The target was the YbjN domain-containing protein from an unclassified Nostoc.

Target sequence: MSRQSFDILSNFFKEENWEYLRQDNEPILHMGFEGKNGRWSCYAKVRELEQQCAFYSICPITVPNNRYLAMAEFLTRANYSLIVGNFEMNMDDGKIYYKTSLDFEGDRLSLMLIKQLVYSNVEIMDRYLPGIEVVASSEILPREAIAKVEAVA

Starting minibinder sequence: GIKYKVKQKGKALKVHVFADELVLFVEITKKGVYMSGVTSLDEEEAKELLEEILEELEEIVEEYNEENGEDFELDVDLDDAEKAVSKVR

Folding the sequences together gives this model.
């Protein structure tokens, strides 16, 4: 099976001087990111047959059970304002992800598309991380938390 | 094998762990140890690998302290590491 798109993805991270681990069994790259507001693990994934590429930031905060619904509201409000990508929460374990993805069927995966996929992702996780943190650790109303995050330009 | 990249930034000791199918970031400060990771391994395989990683991290931190006159403490257990690592979707 051709790995043409995965090789392009790998080359992007190499050119951007990211340290990454290639997963031998899957077309997946593992790496980390240190933003202004925290540090977290990421992975990039290519599905060659489907011609799809996705990037995931894994939120370093696990949501306590008693804040699941408040966090779900916060993330839903955040998603409403976001054009590129979305937050996702696993309601069974409290893990939060930010996913950006694209379908390049009928075309080729370009370095510029990957750049936007990756950097918009980590920038959005970094931006919202303080809101996620305060919602997880306090009784703040989700509406108040989202207003604070989105007031910062 | 498992690759470790060790760097001190100010009062924080940062260790990046790159293992087959698992990446783990570790930061050690006076406030505690912060970990974040991702894996494609199943729960039992990840647990076994994390146990090995923690044993090697203890040795790495000990050696770093001795060579650099530091006293960083890796005060975490396997449960902490397992909670810090998320499964690749």
């Amino acid at each position: 099976m051709s790995r043409q798109s995965f090789d392009i993805l790998s080359n992007f991270f190499k050119e951007e001087n990211w340290e990454y681990l290639r997963q031998d069994n899957e077309p997946i790259l593992h790496m980390g990111f240190e933003g202004k507001n925290g540090r977290w693990s990421c992975y990039a994934k290519v599905r060659e047959l489907e011609q799809q590429c996705a990037f995931y930031s894994i939120c370093p905060i696990t949501v306590p059970n008693n804040r699941y619904l408040a966090m779900a509201e916060f993330l839903t409000r955040a998603n409403y304002s976001l054009i590129v990508g979305n937050f996702e929460m696993n309601m069974d374990d409290g893990k939060i992800y930010y996913k950006t993805s694209l379908d390049f069927e009928g075309d080729r995966l370009s370095l510029m598309l990957i750049k936007q996929l990756v950097y918009s992702n980590v920038e959005i996780m970094d931006r919202y991380l303080p809101g996620i943190e305060v919602v997880a650790s306090s009784e703040i109303l989700p509406r108040e938390a989202i207003a604070k995050v989105e007031a910062v330009a | 094998g498992i690759k470790y990249k060790v760097k001190q930034k100010g009062k924080a000791l940062k260790v990046h762990v790159f293992a087959d199918e698992l990446v783990l970031f570790v930061e050690i400060t006076k406030k505690g140890v912060y970990m974040s990771g991702v894996t494609s391994l199943d729960e039992e395989e990840a647990k076994e690998l994390l146990e090995e990683i923690l044993e090697e991290l203890e040795e790495i931190v000990e050696e770093y302290n001795e060579e650099n006159g530091e006293d960083f403490e890796l005060d975490v257990d396997l449960d902490d590491a397992e909670k810090a690592v998320s499964k690749v979707r």

All structures and binding effects described here were predicted by a model, and experiments might show otherwise.

The first mutant, p.Lys14Leu, was predicted to impair binding relative to the starting design. Lys14, on binder strand 2, had formed a salt bridge with target Glu34, and with leucine there the binder could not be placed reliably. The missing charge may have contributed, although it hardly explains the loss of the whole pose. The starting design remained the running best.

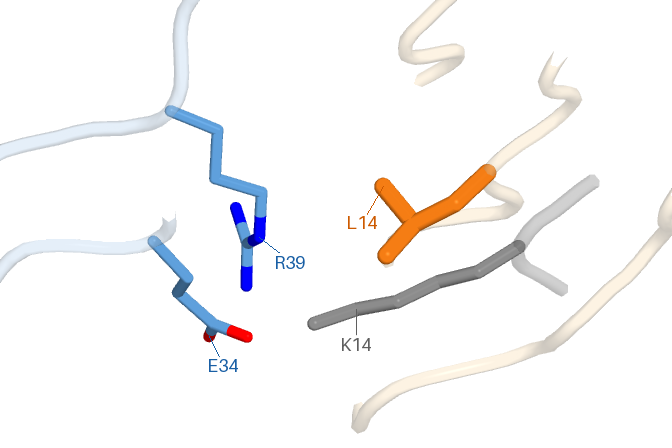
The p.Lys14Leu change beside target Glu34 and Arg39, with the old side chain in gray, the new one in orange and target residues in blue. Dashes in these pictures mark polar contacts in a single prediction; the text follows the consensus of the predictions, so the two can differ.

With p.Tyr34Phe, predicted affinity was essentially unchanged. Tyr34 on binder strand 4 had only grazed target Arg39, whereas phenylalanine, lacking the hydroxyl, packed against it. The pose shifted, and binder His16 reached target Glu19 while Lys5 and Phe18 stopped packing there and Glu21 left target Gln23. Gains and losses apparently cancelled, and the change was not kept.

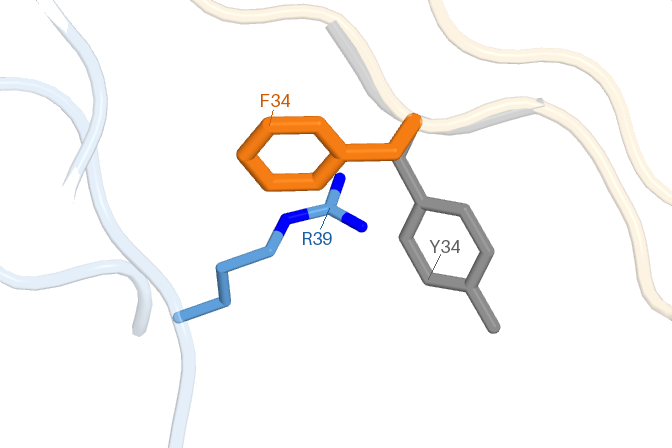
The p.Tyr34Phe change near target Arg39, with the old binder superimposed on the new pose.

The mutant p.Lys14Tyr/p.Ser36Tyr/p.Val85Tyr/p.Val88Tyr was predicted to destabilize the complex and was discarded. Binder Ser36 had hydrogen-bonded to target Ser41, Val85 had brushed target Lys95, Val88 had packed on target Tyr43, and Lys14 had paired with target Glu34. No dependable pose emerged. Bulky rings may have crowded the closely paired strands, but no single tyrosine could be blamed.

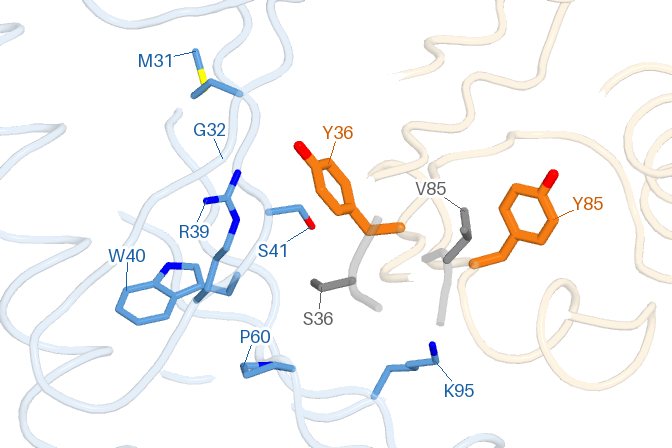
The p.Ser36Tyr and p.Val85Tyr changes, with target residues including Trp40, Ser41 and Lys95.

Predicted affinity fell with p.Phe25Tyr/p.Arg89Met, whose placement on the target was uncertain. Phe25 on binder strand 3 had rested on target Met31, Gly32 and Trp40. The binder's C-terminal Arg89 had packed on target Tyr56 and Tyr97 and formed a salt bridge with target Glu88. Either a hydroxyl in a largely nonpolar patch or the loss of that bridge could have been responsible.

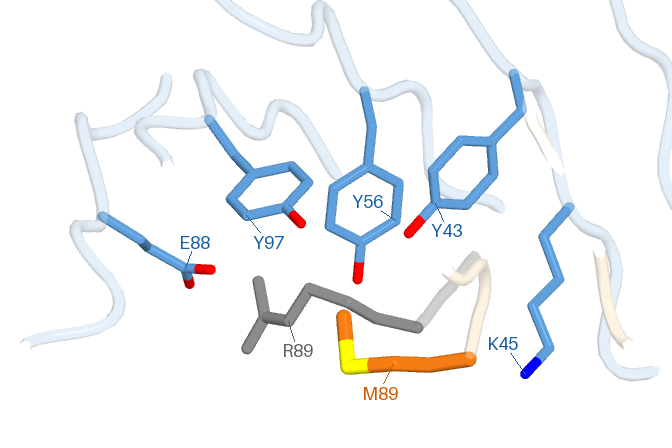
The p.Arg89Met change among target Tyr43, Lys45, Tyr56, Glu88 and Tyr97.

The mutant p.Phe18Leu/p.Glu21Leu/p.Gly37Arg/p.Ser86Arg was predicted to impair binding. Binder Phe18 and Glu21 had lain along the target loop from Glu19 to Gln23, Gly37 had made a backbone hydrogen bond to target Ser41, and Ser86 had contacted target Ile58 and Lys95. The model found no convincing complex. Arginine may have been too large in place of glycine, or repelled by Lys95, but these effects were not separated.

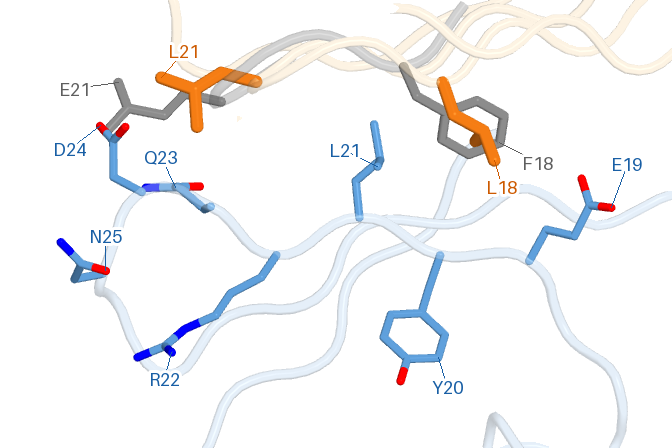
The p.Phe18Leu and p.Glu21Leu changes beside target residues Glu19 to Asn25.

For p.Phe18Tyr/p.Ser86Leu, the predicted stability of the complex stayed about level. Binder Tyr18 kept the contact with target Leu21 but not those with Glu19 and Tyr20. Leu86 on binder strand 5 still packed on target Ile58 and traded serine's hydrogen bond to Lys95 for nonpolar contact, while binder Tyr34 settled against target Arg39. The pair seemed tolerated without benefit and was not adopted.

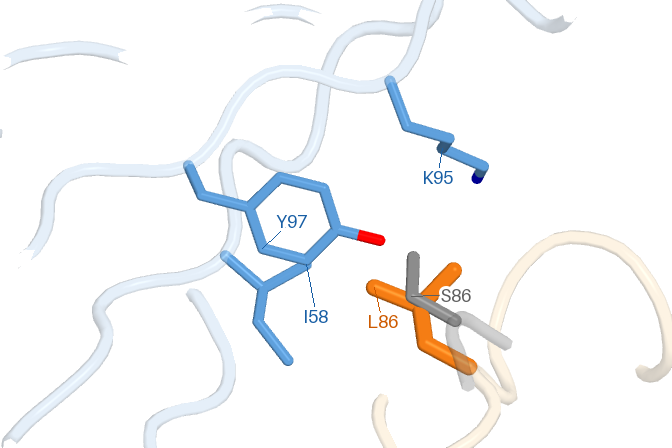
The p.Ser86Leu change with target Ile58, Lys95 and Tyr97.

Introducing p.Leu22Val/p.Glu27Ser lowered predicted affinity and left the binding mode unresolved. On binder strand 3, Leu22 had made only marginal contact with target Leu21, whereas Glu27 had formed a salt bridge with target Arg39. Serine is too short and uncharged to replace that pairing, which made it the likelier cause, although the valine was not tested separately.

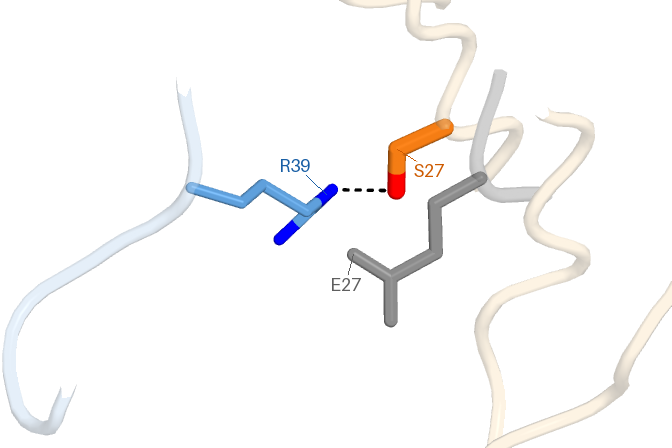
The p.Glu27Ser change next to target Arg39.

The mutant p.Phe18Met/p.Tyr34Phe was predicted to improve binding and became the running best. In a shifted pose, binder Met18 packed on target Arg22 instead of Glu19, Tyr20 and Leu21, and Phe34 lay against target Arg39 and Trp40. Binder His16, Val23 and Ser36 gained packing on target Leu21, Gln23 and Ser41, respectively. The salt bridges from binder Lys5 to target Glu19 and from Lys14 to target Glu34 disappeared, so neither was indispensable. Because p.Tyr34Phe alone had been neutral, the gain probably required the flexible methionine, on its own or together with Phe34.

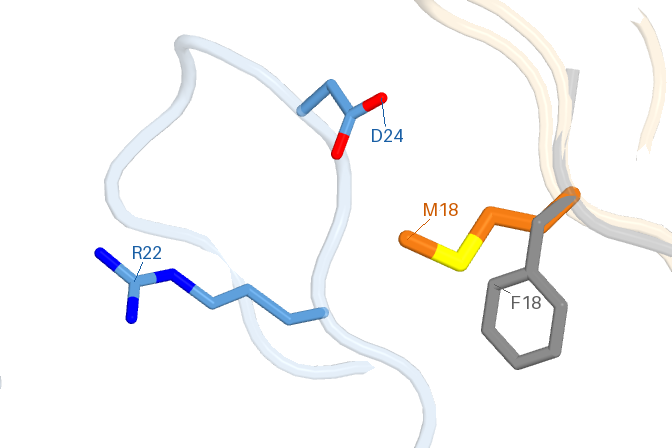
The p.Phe18Met change near target Arg22 and Asp24, with the old binder superimposed on the new pose.

Against this new running best, predicted affinity fell sharply with p.Gly37Gln/p.Val38Phe. On binder strand 4, Gly37 had sat lightly against target His30, Ser41 and Ile58, and Val38 had packed on target His30 and Tyr43. The mutant could not be docked with confidence, plausibly because larger side chains did not fit where this strand ran along the target sheet.

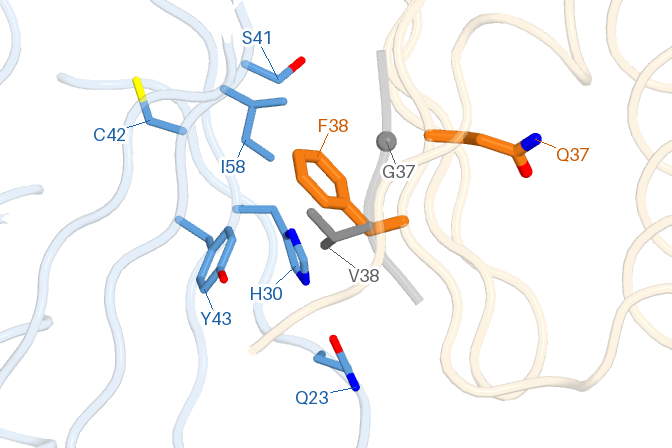
The p.Gly37Gln and p.Val38Phe changes, with target residues including His30, Ser41, Tyr43 and Ile58.

The mutant p.His16Phe/p.Phe25Leu/p.Lys83His/p.Val88Glu was predicted to stabilize the complex greatly, and all four changes were carried forward. Binder Phe16 added target Met31 to the Leu21 contact that histidine had made. Binder Glu88 packed on target Tyr43 and formed a salt bridge with Lys45, where valine had touched Ile28. Leu25, like the phenylalanine in the previous running best, made only slight contact, and His83 preserved a backbone hydrogen bond to target Lys95. On binder strand 1, Lys3, Lys5 and Lys7 engaged target Asp24, Tyr20 and Glu19, respectively, and binder Asp20 no longer lay near the like-charged Asp24. Better nonpolar packing and charge matching were plausible reasons, although no change was isolated.

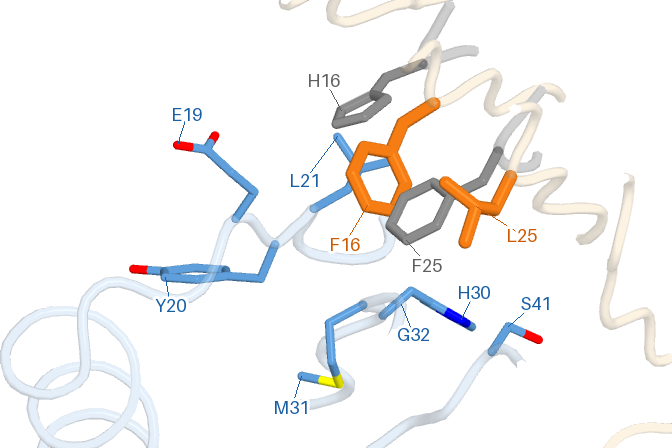
The p.His16Phe and p.Phe25Leu changes, with target residues including Leu21, His30, Met31 and Gly32.

A large drop in predicted affinity followed p.Val23Arg/p.Phe34Asn/p.Ser36Pro/p.Ala84Ile, and no trustworthy pose remained. Binder Val23 had packed on target His30, Phe34 had covered target Arg39 and Trp40, Ser36 had hydrogen-bonded to target Ser41, and Ala84 had skimmed target Lys95. Proline disrupts strand hydrogen bonding and asparagine offers little nonpolar surface, so the damage may have centered on strand 4.

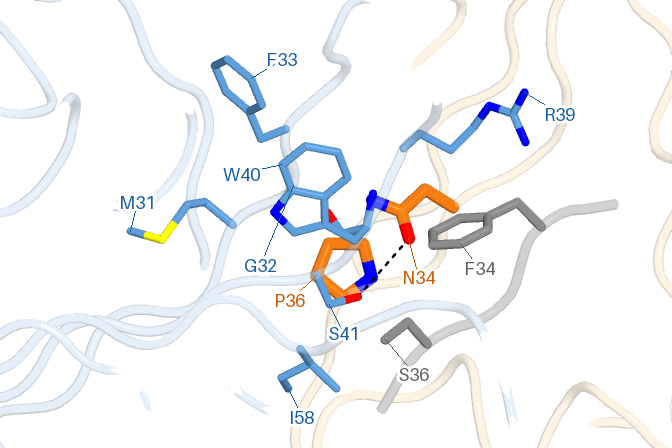
The p.Phe34Asn and p.Ser36Pro changes, with target residues including Arg39, Trp40 and Ser41.

The mutant p.Leu25Tyr/p.Phe34Gln was predicted to impair binding severely and gave no well-defined complex. Binder Leu25 had been in loose contact with target Met31, Gly32 and Ser41, and Phe34 had packed on target Arg39 and Trp40. Both replacements put polar groups at nonpolar positions. Tyrosine at 25 and an amide at 34 had each appeared in an earlier unfavorable mutant, but always alongside other changes.

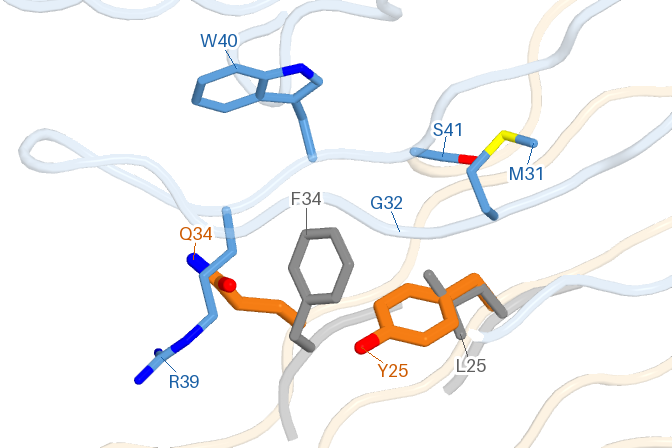
The p.Leu25Tyr and p.Phe34Gln changes near target Met31, Gly32, Arg39, Trp40 and Ser41.

The single change p.Arg89Val was predicted to destabilize the complex and was not retained. Valine still packed on target Tyr56 and Tyr97, and its backbone hydrogen-bonded to target Tyr43 and Lys45, but the salt bridge to target Glu88 was gone. Binder Glu27 also came close to the like-charged target Glu34. With the packing preserved, the result suggested that arginine's charge mattered here.

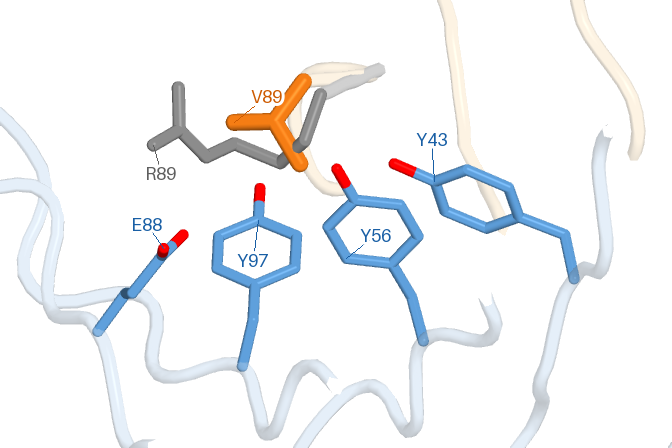
The p.Arg89Val change among target Tyr43, Tyr56, Glu88 and Tyr97.

Predicted affinity rose with p.Lys7Thr, which became the running best. Lys7 on binder strand 1 had packed on target Glu19 and formed a salt bridge with it, and threonine kept the packing while making a hydrogen bond instead. The contacts alone did not explain the gain. Threonine favors strands and has less flexibility to lose on binding, which may have outweighed an exposed charge pair.

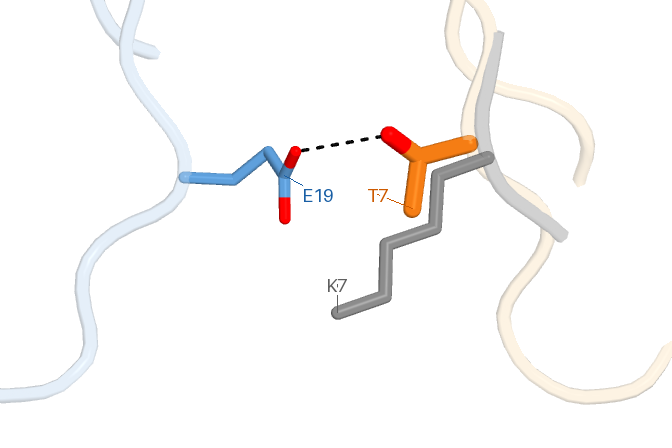
The p.Lys7Thr change beside target Glu19.

The mutant p.Gln8Lys/p.Phe16Glu/p.His83Lys/p.Glu88Val was predicted to destabilize the complex markedly. Binder Phe16 had packed on target Tyr20, Leu21, His30 and Met31, of which glutamate kept only Leu21. Binder Val88 packed on target Ile28, Tyr43 and Lys45 but lacked the salt bridge. Position 8 made no lasting contact with either residue, and position 83 kept its backbone bond. Binder Lys3, Lys5 and Thr7 lost contacts and Asp20 again approached target Asp24, despite a new bridge from binder Lys9 to target Glu19. The changes at 16 and 88 were the likeliest causes.

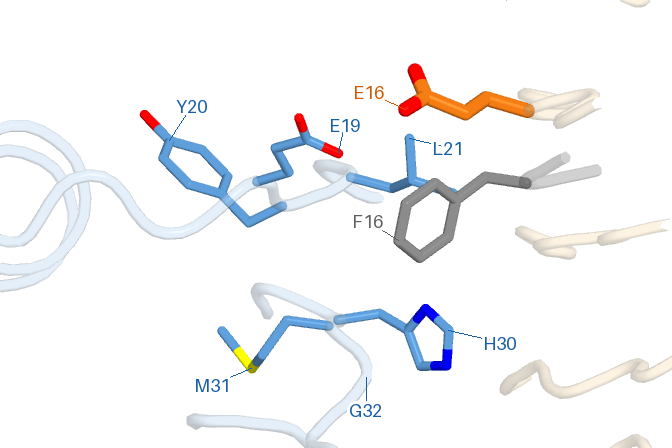
The p.Phe16Glu change, with target residues including Tyr20, Leu21, His30 and Met31.

With p.Met18Ile/p.Val23Thr/p.Val38Ser/p.Arg89Trp, predicted affinity fell steeply and the binder's position became uncertain. Binder Met18 had packed on target Leu21, Gln23 and Asp24, Val23 on target Gln23 and His30, and Val38 on target Tyr43. The mutant made both valine positions polar, put a branched side chain at 18 and removed the arginine that paired with target Glu88. Any of these could have contributed.

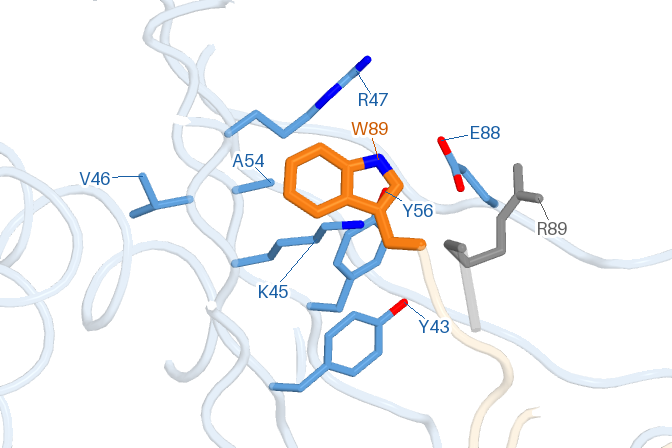
The p.Arg89Trp change, with target residues including Tyr43, Lys45, Tyr56 and Glu88.

The mutant p.Phe34Met/p.Lys87Glu was predicted to impair binding substantially. Binder Met34 only grazed target Arg39 and Trp40, where phenylalanine had packed, while Glu87 kept the backbone hydrogen bond to target Tyr97. Binder Lys3 and Thr7 lost packing on the target loop, and binder Glu88 lost its bridge to target Lys45. A flat ring may suit Arg39 and Trp40 better than a flexible chain, although the charge reversal at 87 could also have been responsible.

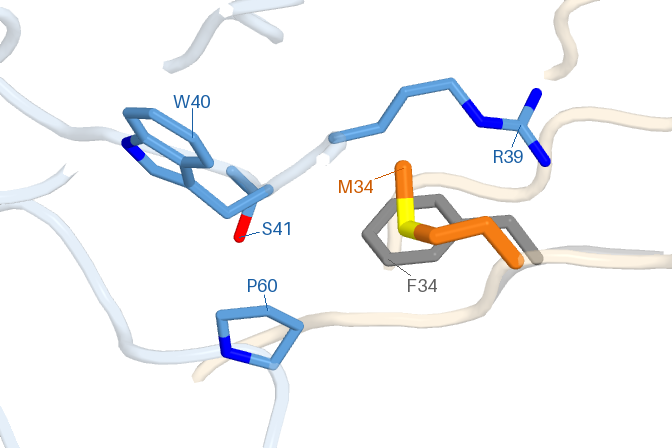
The p.Phe34Met change near target Arg39, Trp40, Ser41 and Pro60.

Predicted affinity dropped heavily with p.Phe16Gln/p.Glu27Phe, for which no credible pose was obtained. Glutamine replaced the binder ring that had rested on target Tyr20, Leu21, His30 and Met31, and phenylalanine removed the acid that had paired with target Arg39. The result agreed with earlier losses involving these positions but did not distinguish between them.

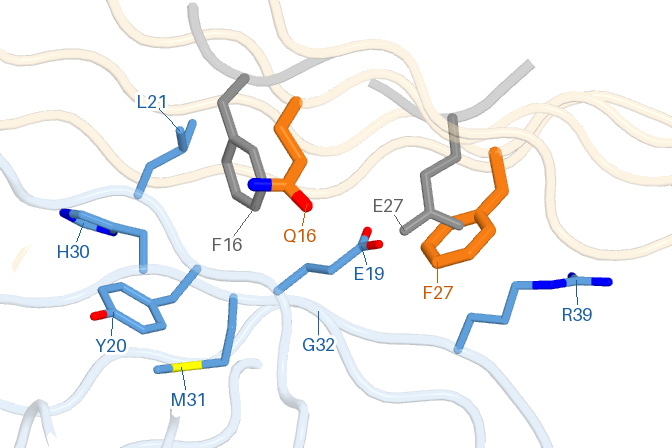
The p.Phe16Gln and p.Glu27Phe changes, with target residues including Leu21, His30, Met31 and Arg39.

The best design overall was p.Lys7Thr/p.His16Phe/p.Phe18Met/p.Phe25Leu/p.Tyr34Phe/p.Lys83His/p.Val88Glu. It had a confidently modelled interface and was predicted to bind far better than the starting design.

Final sequence: GIKYKVTQKGKALKVFVMADELVLLVEITKKGVFMSGVTSLDEEEAKELLEEILEELEEIVEEYNEENGEDFELDVDLDDAEHAVSKER

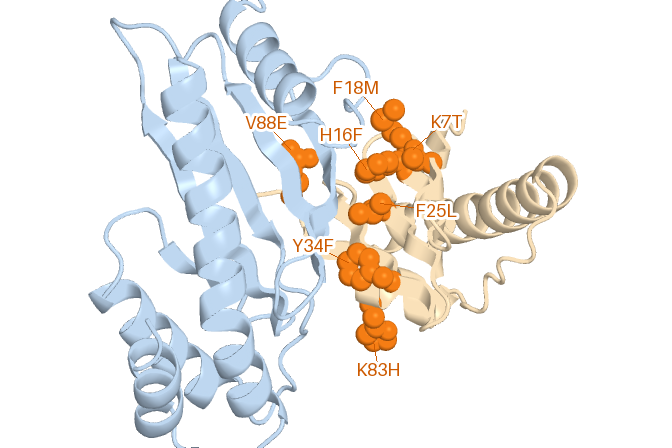
The final complex, with the target in pale blue, the binder in pale orange and side chains that differ from the start as orange spheres.

The predictions favored nonpolar binder side chains against the target's sheet and adjoining loop: phenylalanine at 16 over Tyr20, Leu21, His30 and Met31, phenylalanine at 34 against Arg39 and Trp40, methionine at 18 along the loop, and valines at 23 and 38 against His30 and Tyr43. Around these, they favored binder Glu27 opposite target Arg39, binder Glu88 opposite target Lys45, and binder Arg89 opposite target Glu88. Short hydroxyl side chains suited binder positions 7 and 36, facing target Glu19 and Ser41, while positions 83 and 87 held target Lys95 and Tyr97 through the backbone.

The predictions disfavored removing the charge at binder position 89, making 16 or 34 polar, placing tyrosine at 25, losing the acid at 27 or 88, and putting bulky residues or proline within 36 to 38. Apart from those at positions 7 and 89, these preferences rested on combined changes and were correspondingly less certain.